The nanobody covers a surface of its target where a short strand, rich in lysine and bearing a tryptophan, lies beside a helical face of leucines and charged side chains. The target is a bacterial Phage-Barnase-EndoU-ColicinE5/D-RelE like nuclease 2 domain-containing protein, and the sequence used may be one domain of it. All structures and effects described here are predictions from a structural model and remain unverified by experiment.

Target sequence: MKTERNILKMKKWTVQDRYGNMIYMTEERWNHILESRPELEPFLDEFLETIRTGRRRQDALIPNEYRYYKQFDELLPDNNHLVTVVIFKTRVDDAGNYVRNNFVVTGWAKSIILKR

Starting nanobody sequence: DVQLVESGGGLVQPGGSLRLSCAASGRTSSRNAMGWFRQAPGKEREFVVAINYRGSIQDAVSLEGRFTISRDNAKNTVYLQINSLRPEDTAVYYCASSPNPGIRSLETKPKEAYWGQGTLVTVSS

Predicted complex (target, then binder):
């Protein structure tokens, strides 16, 4: 878990999901995702939108981990969804208060075959 | 064609707060990414923060969470709340609007942006 000042000094993007949770992704984390999945580089806005309006499922084994899913009409030739993994935690701020610390861990594109 | 009008600058003491506003008018789209830059005396203009029309935010590394951007799409207006002001925050603050909706457009292509005239923020006792 990163300290309050370490997180505040990092270049990052922040979104609010449909449940009111504030969730951030650091540039370091985005670059890590791109190391494995460089084809996602043009789709940062869609990646963030997946968190903002996508549906989510709690991980079966890790209770504070959620996967966000969203379909996009124009994404990649073989993939029609983005998946974003978010961890929900708490941290202590500079004033000693417990605050939410919800952050992106990873993500990818996938193909989901849509039934009629 | 696009006019950006900043307001809310002024003189404040260290530790104080200010709320800056920027209203866009003319041939603008509510889907443009909007944001703030600042220029301190003797320094280059630097990116501060941006928000896209859906509400996603890009923060610059130097802000330490003291700056909060928000947007009213119906009014084509963005706001910058600046808290815990320090003397090094003294600068002219410029509103900018990108012709593109992408969250990174203002930071990566500032020469393509529309700019306001700036509003001076002075942090001094």
């Amino acid at each position: 878990m990163k300290t309050e000042r370490n997180i505040l000094k990092m270049k990052k993007w922040t979104v609010q999901d449909r449940y009111g949770n504030m969730i951030y992704m650091t540039e370091e984390r985005w670059n890590h995702i791109l190391e494995s999945r460089p084809e996602l580089e043009p789709f940062l806005d869609e990646f963030l939108e997946t968190i903002r309006t996508g549906r989510r499922r709690q991980d079966a084994l890790i209770p504070n981990e959620y996967r966000y899913y969203k379909q996009f009409d124009e994404l990649l030739p073989d993939n029609n969804h983005l998946v974003t993994v978010v961890i929900f935690k708490t941290r202590v701020d500079d004033a000693g208060n417990y605050v939410r610390n919800n952050f992106v861990v990873t993500g990818w594109a996938k193909s989901i075959i849509l039934k009629r | 064609d696009v006019q950006l009008v900043e307001s809310g600058g002024g003189l404040v003491q260290p530790g104080g707060s200010l709320r800056l506003s920027c209203a866009a008018s003319g041939r603008t789209s509510s889907r443009n990414a909007m944001g703030w830059f600042r220029q301190a005396p003797g320094k280059e203009r630097e990116f501060v923060v941006a928000i896209n029309y859906r509400g996603s935010i890009q923060d610059a590394v130097s802000l330490e969470g003291r700056f909060t951007i928000s947007r009213d799409n119906a009014k084509n207006t963005v706001y910058l709340q600046i808290n815990s002001l320090r003397p090094e925050d003294t600068a002219v603050y410029y509103c900018a609007s990108s012709p593109n909706p992408g969250i990174r457009s203002l930071e990566t292509k500032p020469k393509e942006a529309y700019w306001g005239q700036g509003t001076l923020v002075t942090v001094s006792s």

Residues are numbered sequentially along each chain, not by an antibody scheme. In the starting design, CDR2 of the binder runs along the target strand from Lys11 to Val15, and its Arg54 forms a salt bridge with target Glu49. CDR3 reaches Lys11, Trp13, Glu41, Leu44 and Asp45 of the target, while framework residues meet the target around Leu8 to Met10. Each variant carries one mutation relative to the best design so far, which is initially the starting design.

For the D59N variant, the predicted strength of binding shrinks sharply. Binder Asp59, in CDR2, holds target Lys12 through both backbone hydrogen bonding and a salt bridge. Asparagine has nearly the same shape but no charge, and the variant cannot be placed on the target with confidence. The negative charge therefore seems to matter, and Asp59 stays.

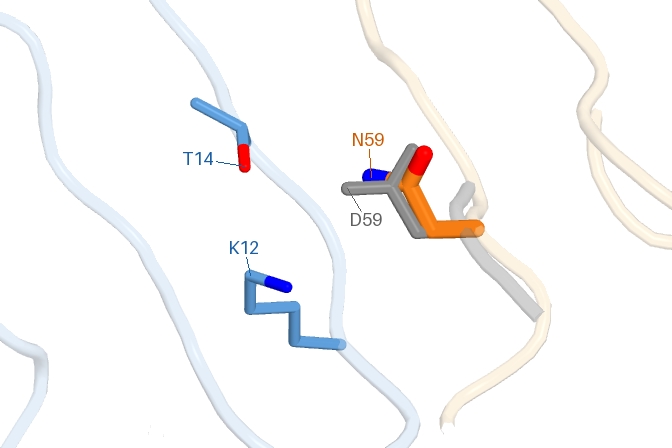
D59N is overlaid on the earlier design's pose near Lys12 and Thr14, with the old side chain in gray, the new one in orange and target residues in blue. These views use one predicted model apiece and draw its polar contacts as dashes; the discussion ignores those that don't recur across predictions.

The modeled complex suggests that Q58L greatly loosens binding to the target. The neighboring CDR2 residue, Gln58, lies against target Trp13 and hydrogen bonds to it. Leucine offers nonpolar surface but no side-chain donor or acceptor, and no reliable binding mode emerges. Hydrophobic contact alone is probably insufficient here, and the mutation is dropped.

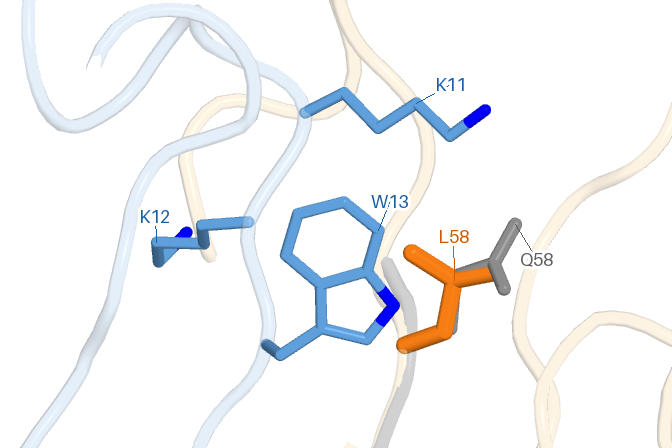
Q58L is shown with target Lys11, Lys12 and Trp13.

The P101L variant is predicted to be a much weaker binder than the starting design. Binder Pro101, in CDR3, only grazes target Asp45, so its contacts do not explain why the complex becomes uncertain with leucine. Proline restricts the backbone and may help to hold the loop in shape. It is retained.

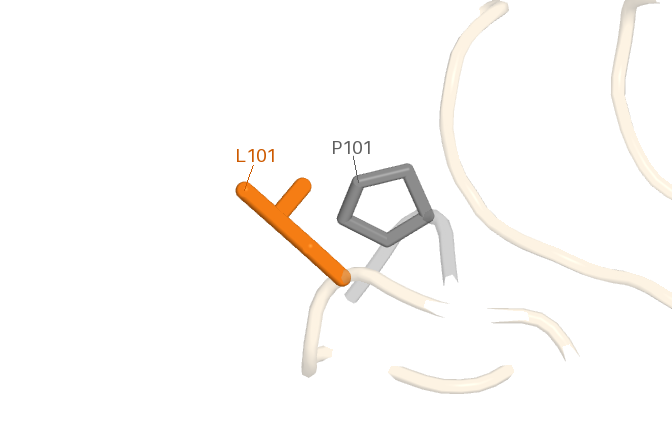
P101L is overlaid on the earlier design's pose, with no target residue near enough to be drawn.

With Q58W, the computed strength of binding falls steeply. Tryptophan could in principle stack against target Trp13, but it is far bulkier than glutamine and cannot reproduce the hydrogen bonding geometry of an amide. The model finds no dependable arrangement of the two proteins, so Gln58 remains.

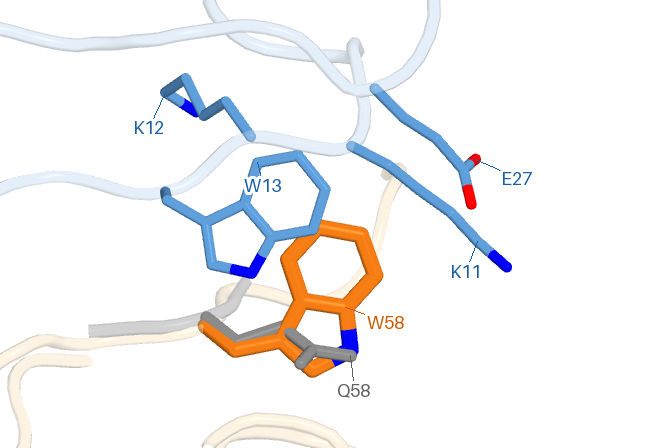
Q58W is shown with target Lys11, Lys12, Trp13 and Glu27.

Modeling suggests that S56G loosens binding. Binder Ser56, in CDR2, makes only glancing contact with target Thr14, Val15 and Leu48. Glycine removes that small side chain and frees the backbone, and either change could explain why the variant's position on the target is uncertain. The mutation is not kept.

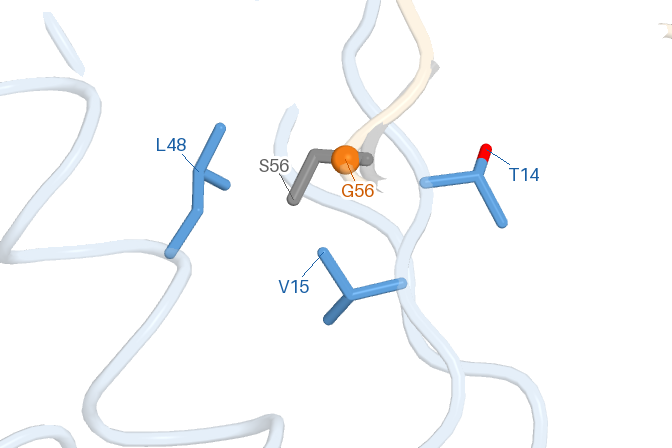
S56G is shown with target Thr14, Val15 and Leu48.

The E107Y variant, also built from the starting design, is expected to be the weaker binder of the two. Binder Glu107, in CDR3, forms a salt bridge with target Lys11. Tyrosine replaces the carboxylate with a large neutral ring, and no trustworthy complex results. The lysine appears to need an acidic partner, and the tyrosine is discarded.

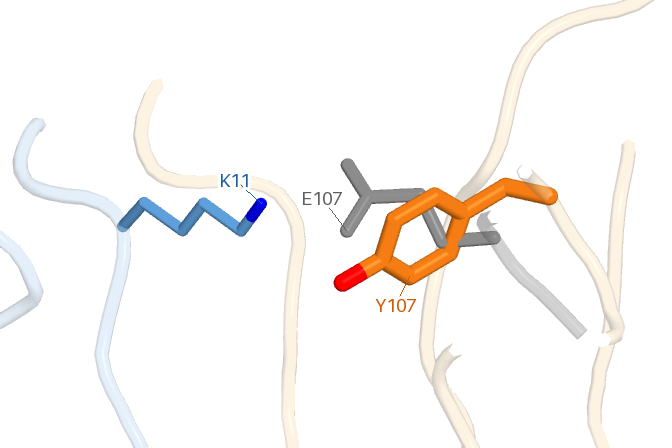
E107Y is overlaid on the earlier design's pose beside target Lys11.

For the I103V variant, predicted binding grows stronger. Binder Ile103, in CDR3, rests against target Trp13, Leu44 and Asp45, and its backbone hydrogen bonds to Asp45. Valine, one carbon smaller, keeps the Trp13 contact and the hydrogen bond but gives up the other packing, while binder Asn52 gains a hydrogen bond to Asp45. The smaller side chain may let the loops settle more comfortably against the helix. This variant becomes the best design so far.

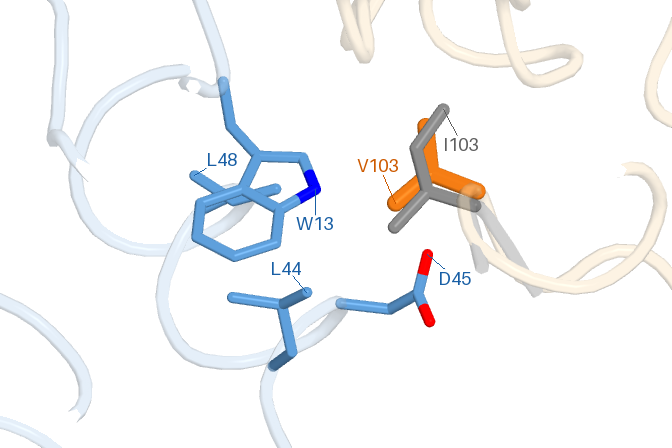
I103V is shown with target Trp13, Leu44, Asp45 and Leu48.

The model indicates that Q58A, added to the I103V design, loosens binding considerably. In that design, binder Gln58 lies against both Lys11 and Trp13 of the target and still hydrogen bonds to Trp13. Alanine is too short to do the same, and the complex is no longer well defined. Since small, aliphatic and aromatic replacements all fare badly, the site probably depends on the reach and polar tip of glutamine, which is kept.

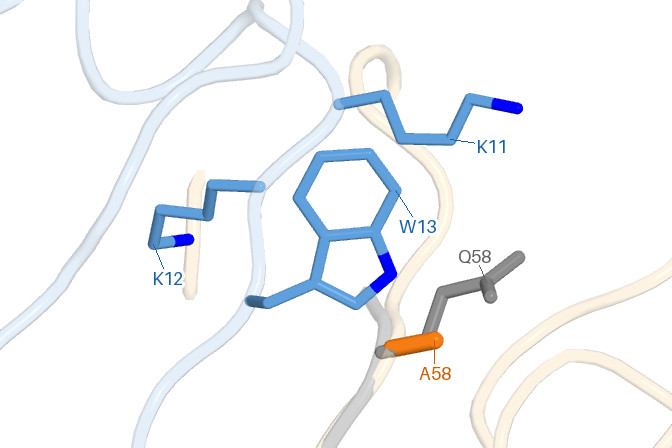
Q58A is overlaid on the earlier design's pose near target Lys11, Lys12 and Trp13.

The D59P variant is computed to bind far more weakly than the best design so far. Proline removes the charge that pairs with target Lys12, and it also lacks the amide hydrogen used in strand-like backbone pairing. The model again cannot settle on a binding mode. As with asparagine, the lost salt bridge is a likely cause, and Asp59 is preserved.

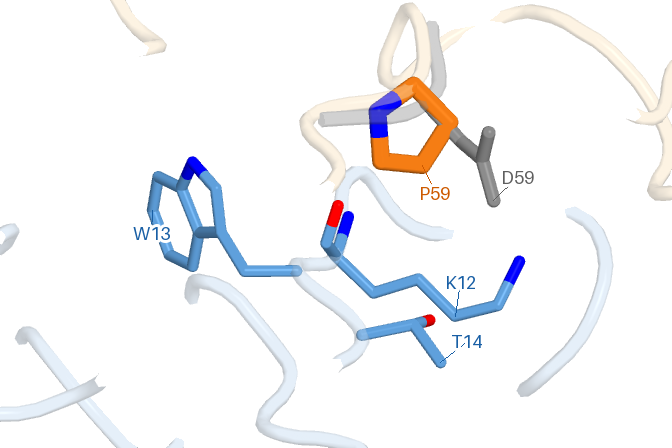
D59P is overlaid on the earlier design's pose near target Lys12, Trp13 and Thr14.

For the S56I variant, the modeled strength of binding grows substantially. In the I103V design, binder Ser56 touches target Leu48. Isoleucine packs against both Val15 and Leu48, spanning nonpolar side chains of the strand and the helix, although binder Val61 loses its contact with target Lys9. Together with the glycine result, this suggests a hydrophobic patch that serine leaves underfilled. S56I joins I103V in the best design so far.

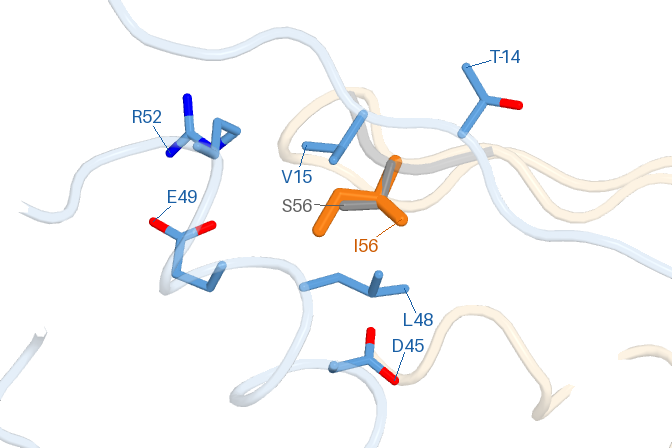
S56I is shown with target Val15 and Leu48 and the nearby Thr14, Asp45, Glu49 and Arg52.

The predicted complex suggests that V103T loosens binding relative to this double mutant. Threonine resembles valine in shape but carries a hydroxyl in place of a methyl group. It keeps the backbone hydrogen bond to target Asp45 and exchanges packing against that residue for a side-chain hydrogen bond. Binder Ile56 also reaches target Arg52, but hydrogen bonds are lost from binder Asn52 to Asp45, from Gln58 to Trp13 and from Arg104 to the backbone of Glu41. The new polar contact seems to come at the expense of the surrounding network, and Val103 stays.

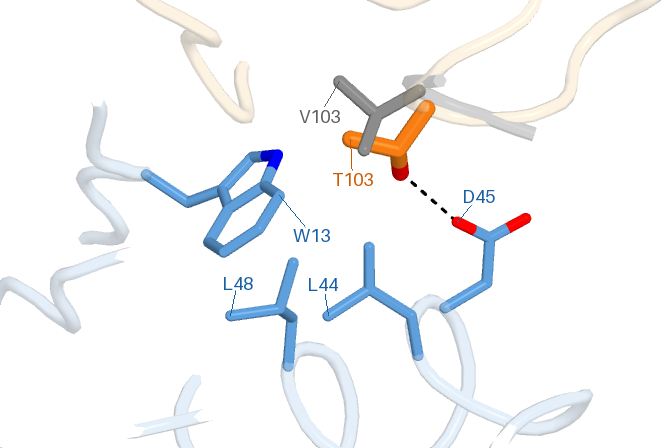
V103T is shown with target Trp13, Leu44, Asp45 and Leu48.

The I57K variant, made from the same double mutant, is predicted to be the weaker binder. Binder Ile57, in CDR2, pairs with target Thr14 through the backbone, and lysine does the same, so the contacts offer no explanation. A positive charge may be unwelcome near the lysine-rich strand, or lysine may support an extended backbone less well. The mutation is set aside.

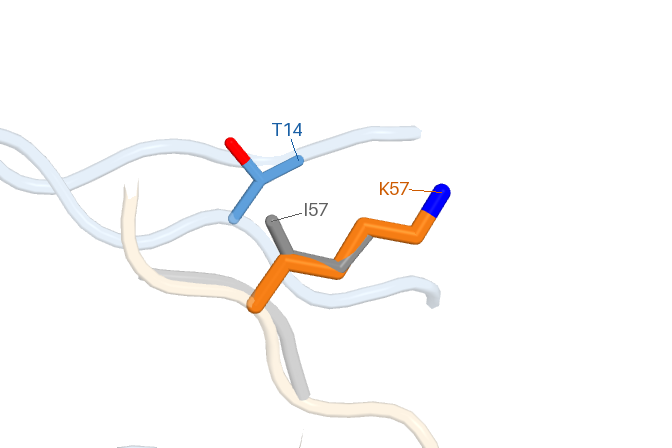
I57K is shown with target Thr14.

With E107D, the expected strength of binding grows. Aspartate keeps the salt bridge to target Lys11 on a shorter side chain. In the binder framework, Phe47 now packs against Lys11 and Val61 gains backbone hydrogen bonding with target Met10, while Ile56 in CDR2 reaches target Arg52. In exchange, the hydrogen bonds from binder Asn52 to Asp45 and from Arg104 to the Glu41 backbone disappear, as does the packing of Val103 against Asp45. The shorter acid may draw the binder toward the lysine end of the strand. E107D is carried forward with S56I and I103V.

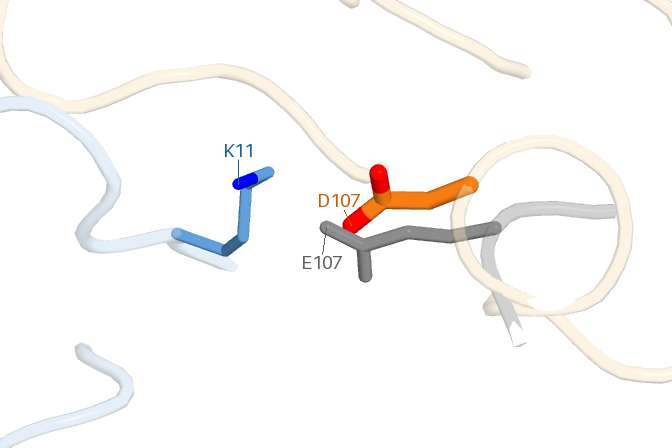
E107D is shown with target Lys11.

The modeled complex suggests that I57V leaves binding about the same as in this triple mutant. Valine maintains the backbone pairing with target Thr14. The binder's Asn52, Val103 and Arg104 recover the helix contacts just lost, while Ile56 releases target Arg52 and Val61 stops packing against Lys11 and Lys12. These changes appear to offset one another, and Ile57 remains.

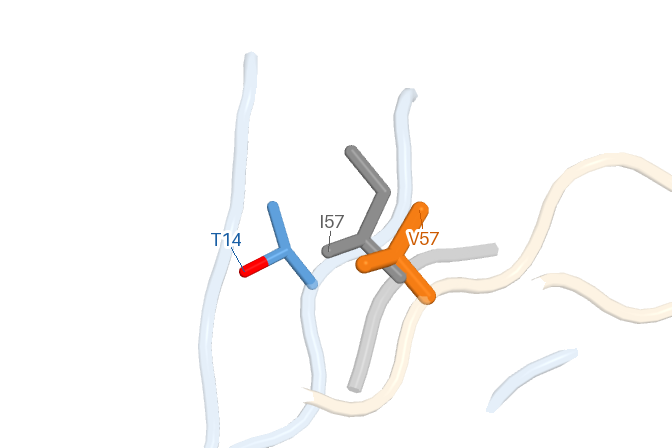
I57V is shown with target Thr14.

The I57F variant is predicted to be neither clearly stronger nor weaker than the best design so far. Phenylalanine keeps the backbone pairing and also lays its ring against target Thr14. The same helix contacts return as with valine, but binder Phe47 and Val61 lose their packing against target Lys11, and Ile56 loses Arg52. Position 57 seems to contribute mainly through its backbone and to tolerate nonpolar side chains of different sizes. The mutation is not adopted.

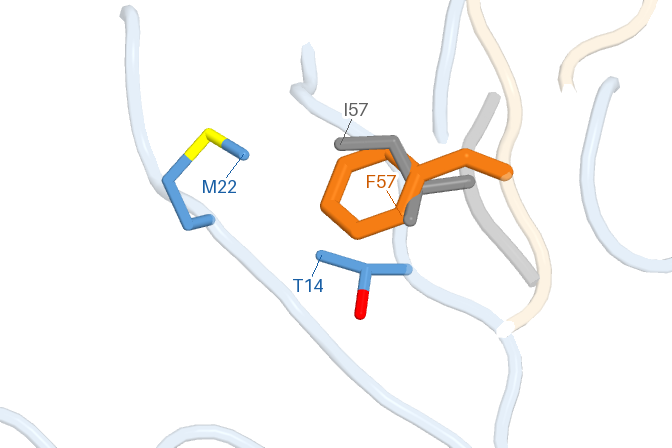
I57F is shown with target Thr14 and Met22.

The best design overall carries S56I, I103V and E107D. It is predicted to bind much more strongly than the starting design, and its interface is modeled with confidence.

Final nanobody sequence: DVQLVESGGGLVQPGGSLRLSCAASGRTSSRNAMGWFRQAPGKEREFVVAINYRGIIQDAVSLEGRFTISRDNAKNTVYLQINSLRPEDTAVYYCASSPNPGVRSLDTKPKEAYWGQGTLVTVSS

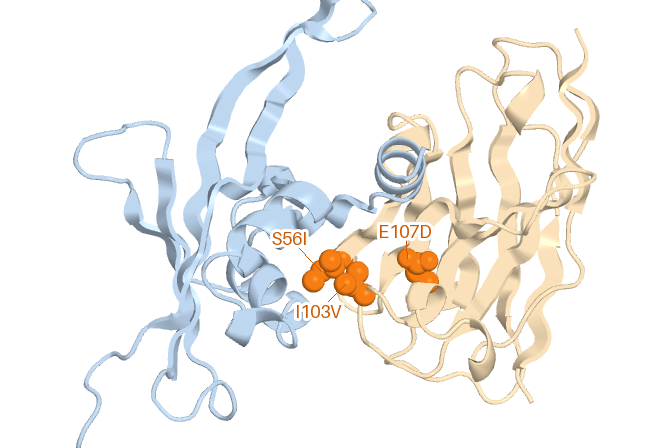
The final complex is shown with the target in pale blue, the binder in pale orange and the side chains that differ from the start as orange spheres.

Against this target, the predictions favor a binder that pairs its backbone with the exposed strand at Lys12 and Thr14 and supplies acidic partners for the strand's lysines: Asp59 for Lys12 and, at position 107, aspartate in preference to glutamate for Lys11. Target Trp13 is best served by glutamine at binder position 58 and a compact nonpolar valine at 103. The patch formed by target Val15 and Leu48 favors a hydrophobic side chain at 56, such as isoleucine, while position 57 accepts isoleucine, valine or phenylalanine. The binder's Arg54 salt bridge to Glu49, Arg104 packing against Trp13 and Leu44, and framework contacts from Leu8 to Lys12 complete the modeled interface, although those positions are not varied here. The predictions argue against removing the charge at 59 or 107, replacing Gln58, and introducing glycine at 56, lysine at 57, leucine at 101 or threonine at 103.